Nanobody recognition of a cupin barrel protein

The target is a Cupin 2 conserved barrel domain-containing protein from Pseudomonadota, possibly represented here by a single domain.

Target sequence: MSDQKTHSILRDALLDFFRNHSDTAAFDPFRGNMTGCGDDWVPTPKKELPVTRFLEKAVESACHESHDLLLLFARYSEKLKWEQTYTQGKDSIGDDMVNGYGFVEIIGKWGPFVSTQVRAGIGLFAPNVNYPMHYHSAEEVYCLLSGSADFRFDEGLTRRRDAGDTVYIRSMRHHGFRILSSPLAIFYIWQAGDLREKSTFVE

Starting nanobody sequence: QVQLVESGGGLVQAGGSLRLSCAASGSISDFYLTGWYRQAPGKQRELVAAILIDDGIYYADSVKGRFTLSRDNAKNTVYLQMNSLKPEDTAVYYCNVYDKDTYWGQGTQVTVSS

Backbone model:
Amino acid sequence: MSDQKTHSILRDALLDFFRNHSDTAAFDPFRGNMTGCGDDWVPTPKKELPVTRFLEKAVESACHESHDLLLLFARYSEKLKWEQTYTQGKDSIGDDMVNGYGFVEIIGKWGPFVSTQVRAGIGLFAPNVNYPMHYHSAEEVYCLLSGSADFRFDEGLTRRRDAGDTVYIRSMRHHGFRILSSPLAIFYIWQAGDLREKSTFVE
Amino acid sequence: QVQLVESGGGLVQAGGSLRLSCAASGSISDFYLTGWYRQAPGKQRELVAAILIDDGIYYADSVKGRFTLSRDNAKNTVYLQMNSLKPEDTAVYYCNVYDKDTYWGQGTQVTVSS
């Protein structure tokens, strides 16, 4: 199968997953831009990261609503560009985070399906990784596909989220999370604000 | 909408074999994935085996080498050949299709006695 066909199957699977869960209130702000995604495809390089070794474990801990979607991503993972935004030594994240996270974007400014309105794809985190408190101008939604994490939105309060849960994050809301014993996989959407922005860590 | 009809479950002695069948409405070769899940009492539903749209086949580690997944596109039917069955394989087996949404059969009971 060509890279374009593989990317098309994964884009369609993401859009179908969104549509089938779009009556969740957390998704409401994203409906217009997600349903308006076009077919502008560009080639992207293939890249693996250390975190991609956890894909099979993530599939094993997926909830039944997300299991098939995540299995498709795991099976076609070597055709994808796994990415990181934070640079070791320049950002306030530890080696555990650098070696234990990544994402694959299917819809976004740099492709493979070009959009200036949204960024959407799959994020993956190793067990026990801590993502420090951070913020950004884009509003965001996570849908947890597998695993569990303790989410922090304000000082002192931690809320457990599990596979099947959605988490809406308004523009500039401070958030962070710690992954529990299973790898965390998320479906993420960013929109509005500056979609090229790197998150700012809370000091 | 996809309709799924399972057959082939039953009671079998440990070490024996069963073949499950699932007939699907629509063209089975066009689905993102087609396969089987199982759920034992008190446990979560788990993937057993799946055929992807590119004809790649996935097996759970617990069944590799014992189970064989195949499909007949002309009959729109997927088969799970289960050999060397163990009591731990006792579960309800569900046919599963992923095509724009997830579809399930009603399930067929497999019981493996020692």

The site is largely helical. One stretch of the target supplies Ile9, Ala13 and Asp16, and another supplies His67, Asp68, Leu71, Leu72, Arg75 and Tyr76. Residues are numbered sequentially along each chain, without an antibody numbering scheme, and all mutations are in the nanobody. Structures and binding outcomes alike are computational estimates, and none has been measured.

1. Leu52→Tyr alters a CDR2 residue that rests against target Leu72, Arg75 and Tyr76. The modelled interface improves, and the variant becomes the working design. Tyr52 lies against target Leu71 and Arg75, while binder Tyr58 loses contact with Leu71. The ring probably offers a broad surface to both the leucine and the aliphatic stem of the arginine.

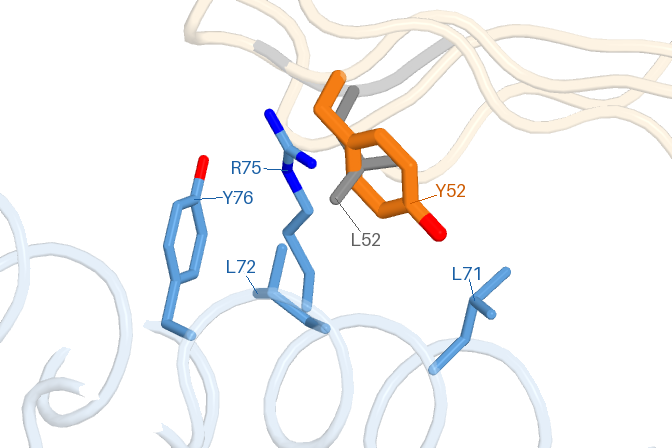
Leu52→Tyr beside target Leu71, Leu72, Arg75 and Tyr76, with the old side chain gray, the new one orange and target residues blue. Here and below, any dashes link polar atoms that lie close in one sampled model; the text goes by what most predictions agree on, which may be fewer bonds.

2. Tyr52→Asn + Asp101→Glu replaces the ring on target Leu71 and Arg75 and lengthens a CDR3 residue touching target Asn20. The variant is predicted to bind far worse and is set aside. No reliable binding geometry emerges. Loss of the aromatic surface is a plausible cause, but the two mutations cannot be separated.

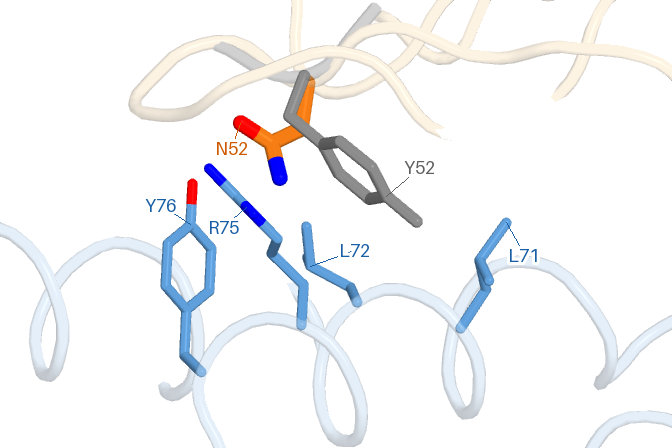
Tyr52→Asn with target Leu71, Leu72, Arg75 and Tyr76.

3. Tyr98→Thr changes a CDR3 residue lying against target Asp68, Leu69 and Leu72. The modelled interaction gets much weaker, so Tyr98 stays. The complex cannot be placed with confidence, perhaps because a short, branched threonine cannot span the distance to the helix.

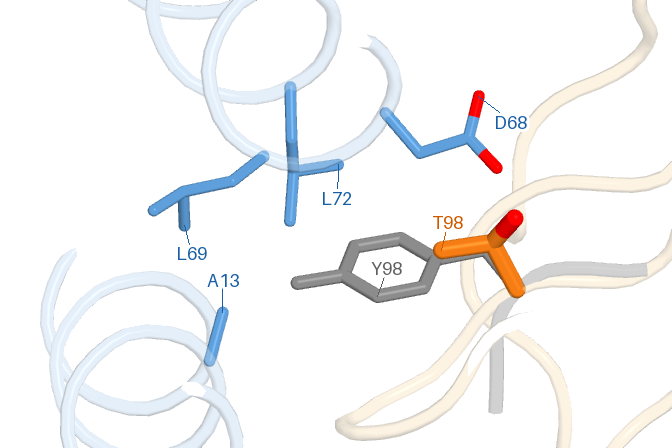
Tyr98→Thr with target Ala13, Asp68, Leu69 and Leu72.

4. Tyr32→Leu + Asp101→Ser acts on two loops. Tyr32, in CDR1, touches target Ile9, Ala13 and Leu72 and hydrogen-bonds to Asp16, while Asp101 touches target Asn20. This variant is predicted to bind better, and both mutations enter the working design. Leu32 retains only the Ile9 contact, and Ser101 has no lasting partner. Binder Leu33 gains target Leu72, binder Tyr58 reaches target Val59, and binder Tyr52 hydrogen-bonds to the backbone of target Leu71, although contacts elsewhere with target Met1, Ile9 and His67 lapse. Smaller side chains may let the nanobody settle differently, and removing a carboxylate may suit the acidic surface nearby. Neither mutation can be credited alone.

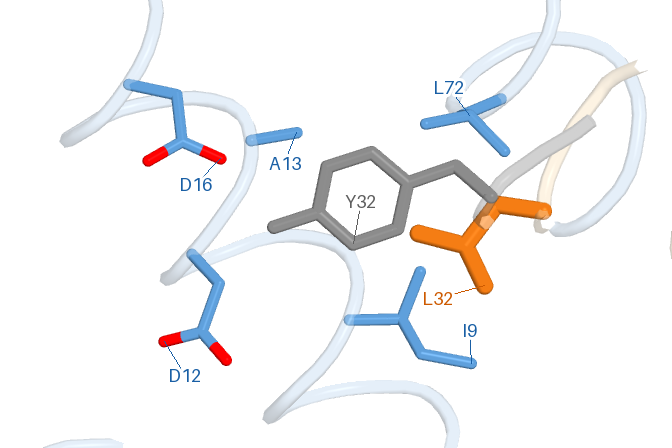
Tyr32→Leu with target Ile9, Asp12, Ala13, Asp16 and Leu72.

5. Ile57→Thr affects a CDR2 residue with no persistent target contact. The modelled interaction gets stronger, and the mutation is kept. Thr57 has no steady partner either, but binder Tyr37 regains a hydrogen bond to target His67, and the backbone of binder Asp61 forms one to target Glu60. Local contacts do not explain the gain, which may be indirect.

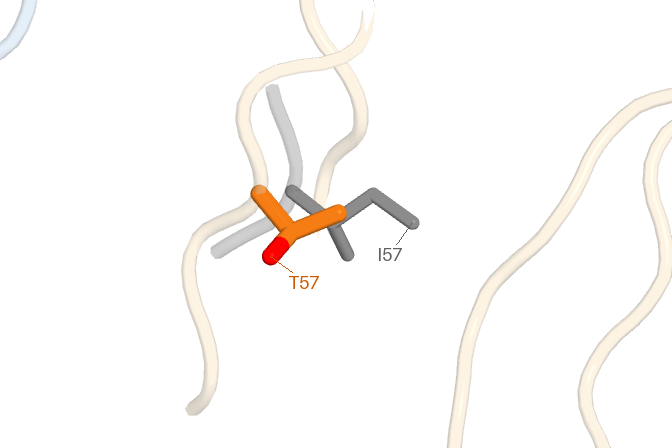
Ile57→Thr, with no target residue close enough to be drawn.

6. Tyr98→Leu replaces a ring that now hydrogen-bonds to target Asp16 while touching Asp68 and Leu72. The modelled interface deteriorates sharply, and the working design stands. Leu98 merely rests against Asp16. Among other shifts, binder Leu33 loses target Leu72, and binder Tyr37 moves its hydrogen bond from target His67 to Asp68. Like threonine, leucine apparently lacks the combination of reach and polar tip that bridges the two helical stretches.

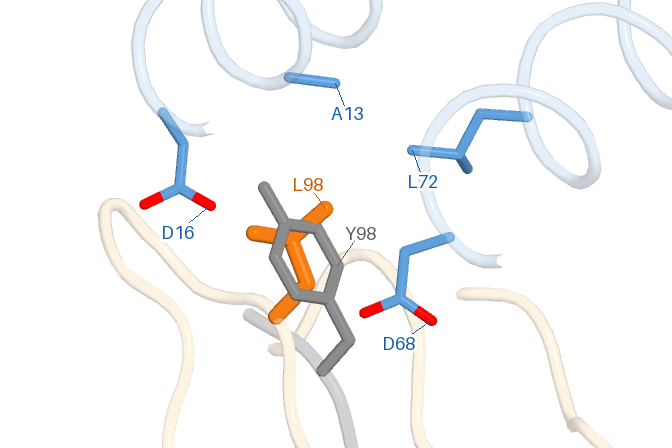
Tyr98→Leu with target Ala13, Asp16, Asp68 and Leu72.

7. Gly56→Phe adds a side chain where CDR2 only grazes target Arg75. The variant is predicted to bind worse, so glycine remains. Phe56 does lie against Arg75, but binder Tyr37, Asp54 and Tyr58 lose their hydrogen bonds to target His67, Tyr76 and Glu60, respectively. The added bulk seems to buy one contact by displacing others.

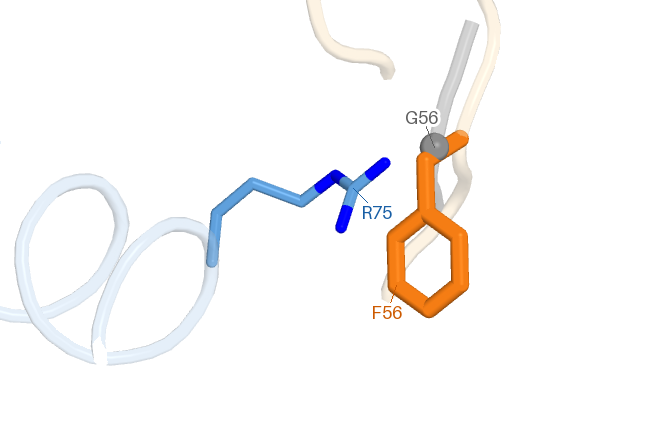
Gly56→Phe beside target Arg75.

8. Gly56→Phe + Tyr98→Leu combines changes to the glycine near target Arg75 and the tyrosine spanning target Asp16, Asp68 and Leu72. The modelled interaction gets much weaker, and neither is kept. Phe56 meets Arg75 and Leu98 meets Asp68, but the bond to Asp16 disappears, along with those lost in step 7. Neither mutation appears to compensate for the other.

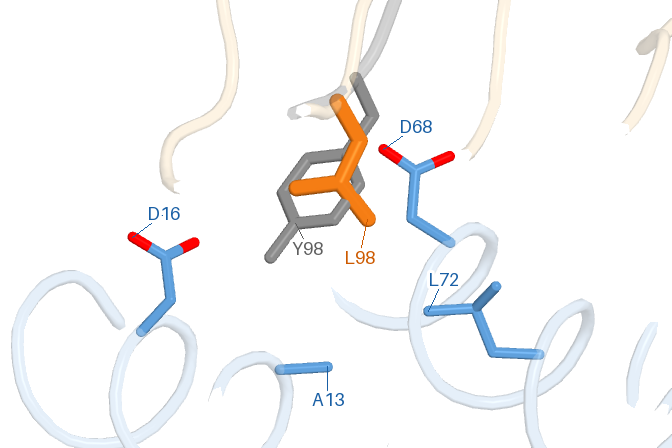
Tyr98→Leu in the double mutant, with target Ala13, Asp16, Asp68 and Leu72.

9. Tyr52→Arg exchanges a residue that covers target Leu71, Leu72 and Arg75 and hydrogen-bonds to the Leu71 backbone. Predicted binding is far worse, and Tyr52 is retained. The model finds no dependable arrangement for the complex. A flexible cation is probably a poor match for two leucines and another arginine.

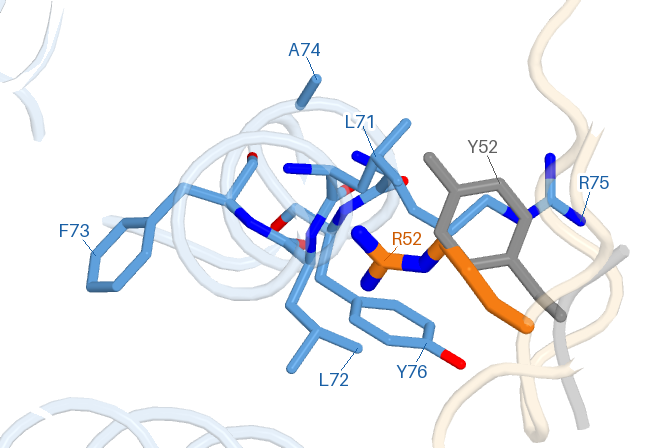
Tyr52→Arg with the target stretch from Leu71 to Tyr76.

10. Tyr58→His + Tyr98→Leu changes two tyrosines. The first touches target Glu56, Val59 and Leu71 and hydrogen-bonds to Glu60, and the second links target Asp16, Asp68 and Leu72. The modelled interface deteriorates, leaving the working design unchanged. His58 keeps only Leu71, while Leu98 touches target Ala13 and Asp16. Reduced coverage and lost hydrogen bonds probably contribute. The penalty is milder than with Tyr98→Leu alone, a difference the contacts do not explain.

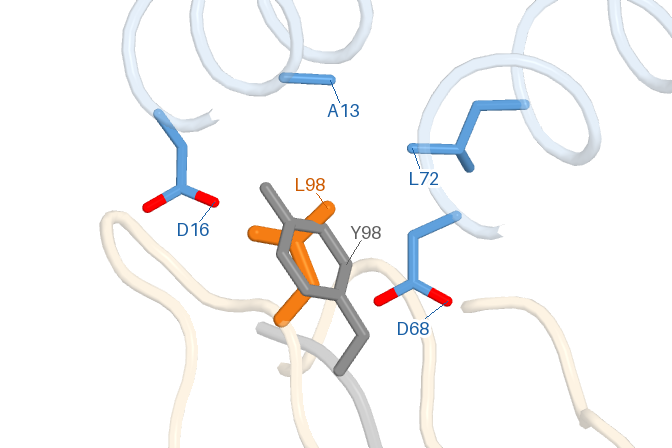
Tyr98→Leu in this variant, with target Ala13, Asp16, Asp68 and Leu72.

11. Asp54→Ile alters a CDR2 residue that forms a salt bridge with target Arg75 and a hydrogen bond with Tyr76. The modelled interaction becomes far weaker, and Asp54 stays. The variant's placement is uncertain, but isoleucine can make neither polar interaction, which likely accounts for the loss.

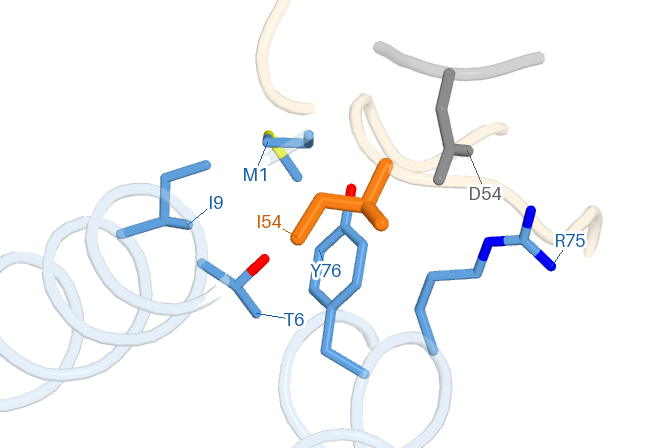
Asp54→Ile with target Met1, Thr6, Ile9, Arg75 and Tyr76.

12. Asp54→Arg + Gly56→Trp changes that same partner of target Arg75 and Tyr76, together with the glycine skimming Arg75. The variant is predicted to bind much worse and is dropped. No trustworthy contacts can be assigned. Charge repulsion and crowding near Arg75 are both plausible, though their shares are unknown.

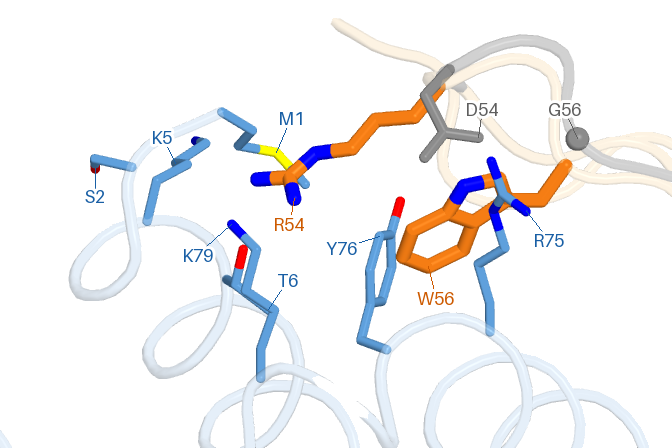
Asp54→Arg + Gly56→Trp with target residues including Met1, Lys5, Arg75, Tyr76 and Lys79.

13. Leu32→Val + Tyr59→Lys shortens the residue on target Ile9 and replaces a CDR2 tyrosine that only brushes target Glu60. The modelled interface improves, and both mutations join the working design. Val32 touches target Leu72, Lys59 has no stable contact, and binder Tyr98 adds packing against target Asp16. Binder Tyr58 and Asp61 lose their hydrogen bonds to Glu60. Closer packing around Leu72 and Asp16 may outweigh that loss, and lysine may complement the nearby acidic surface, but neither effect is isolated.

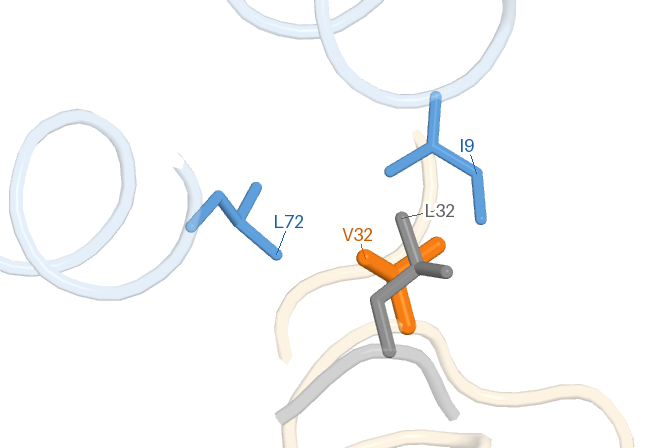
Leu32→Val with target Ile9 and Leu72.

14. Leu33→Tyr enlarges a CDR1 residue seated against target Asp68, Leu71 and Leu72. The modelled interface deteriorates greatly, so Leu33 is kept. Tyr33 gains a hydrogen bond to Asp68 and still touches Leu71, but loses Leu72. Packing also lapses between binder Leu47 and target His67, and between binder Tyr98 and target Asp16. The larger ring probably pushes its neighbours out of position.

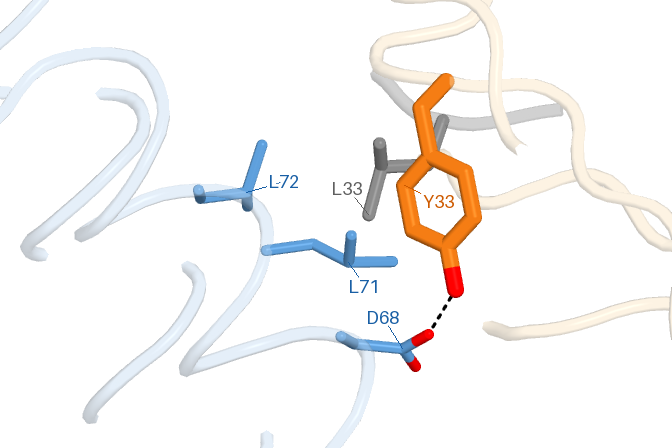
Leu33→Tyr with target Asp68, Leu71 and Leu72.

15. Gly56→Trp + Thr102→His enlarges residues in glancing contact with target Arg75 and Asp68, respectively. The modelled interaction gets much weaker, and neither mutation is adopted. No well-defined complex results. Crowding at position 56 would fit the earlier aromatic substitutions there, although His102 may also contribute.

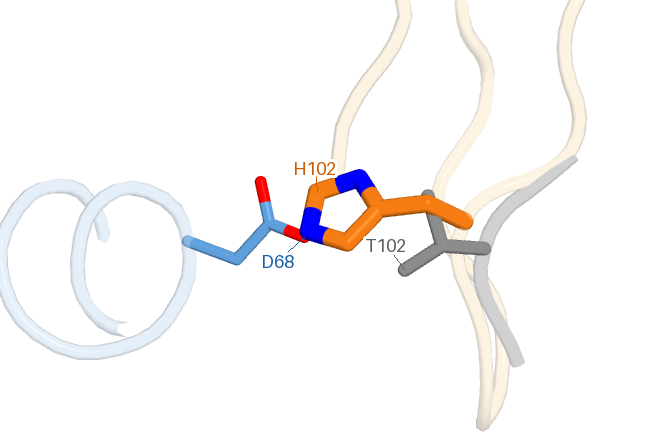
Thr102→His beside target Asp68.

The best design is the working design from step 13, carrying Tyr32→Val + Leu52→Tyr + Ile57→Thr + Tyr59→Lys + Asp101→Ser. It is predicted to bind far better than the starting nanobody, and its interface is modelled with confidence.

Final sequence: QVQLVESGGGLVQAGGSLRLSCAASGSISDFVLTGWYRQAPGKQRELVAAIYIDDGTYKADSVKGRFTLSRDNAKNTVYLQMNSLKPEDTAVYYCNVYDKSTYWGQGTQVTVSS

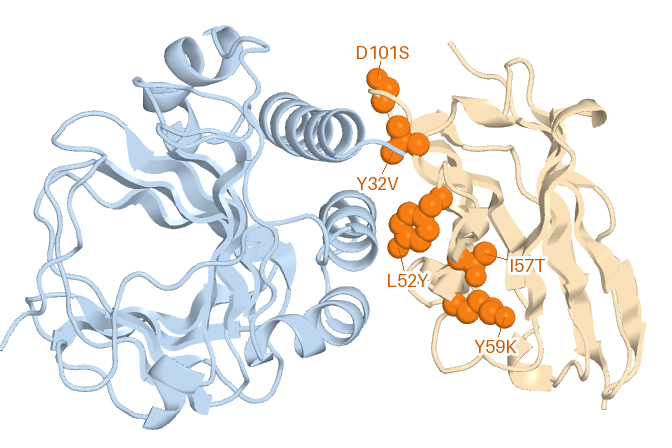
The whole final complex, with the target pale blue, the binder pale orange and side chains that differ from the start as orange spheres.

The predictions favor a binder that covers target Leu71 and Leu72 with well-fitted nonpolar surface and satisfies the polar groups around them. On the nanobody, this means leucine at 33, a tyrosine at 52 that also bonds to the target backbone, aspartate at 54 facing target Arg75 and Tyr76, and a tyrosine at 98 linking target Asp16 with Asp68 and Leu72. Binder Tyr58 extends the packing to target Val59, while framework Tyr37 and Leu47 meet target His67, and framework Arg45 and Trp104 meet target His64.

Around this core, the predictions favor binder Thr57. They also support a small aliphatic residue at 32, Lys59 and Ser101, though only as parts of paired mutations. They disfavor replacing Tyr52 or Tyr98 with the nonaromatic residues tried, removing the carboxylate at 54, placing positive charge beside target Arg75, and adding aromatic bulk at 33 or 56, even where that bulk makes a new contact.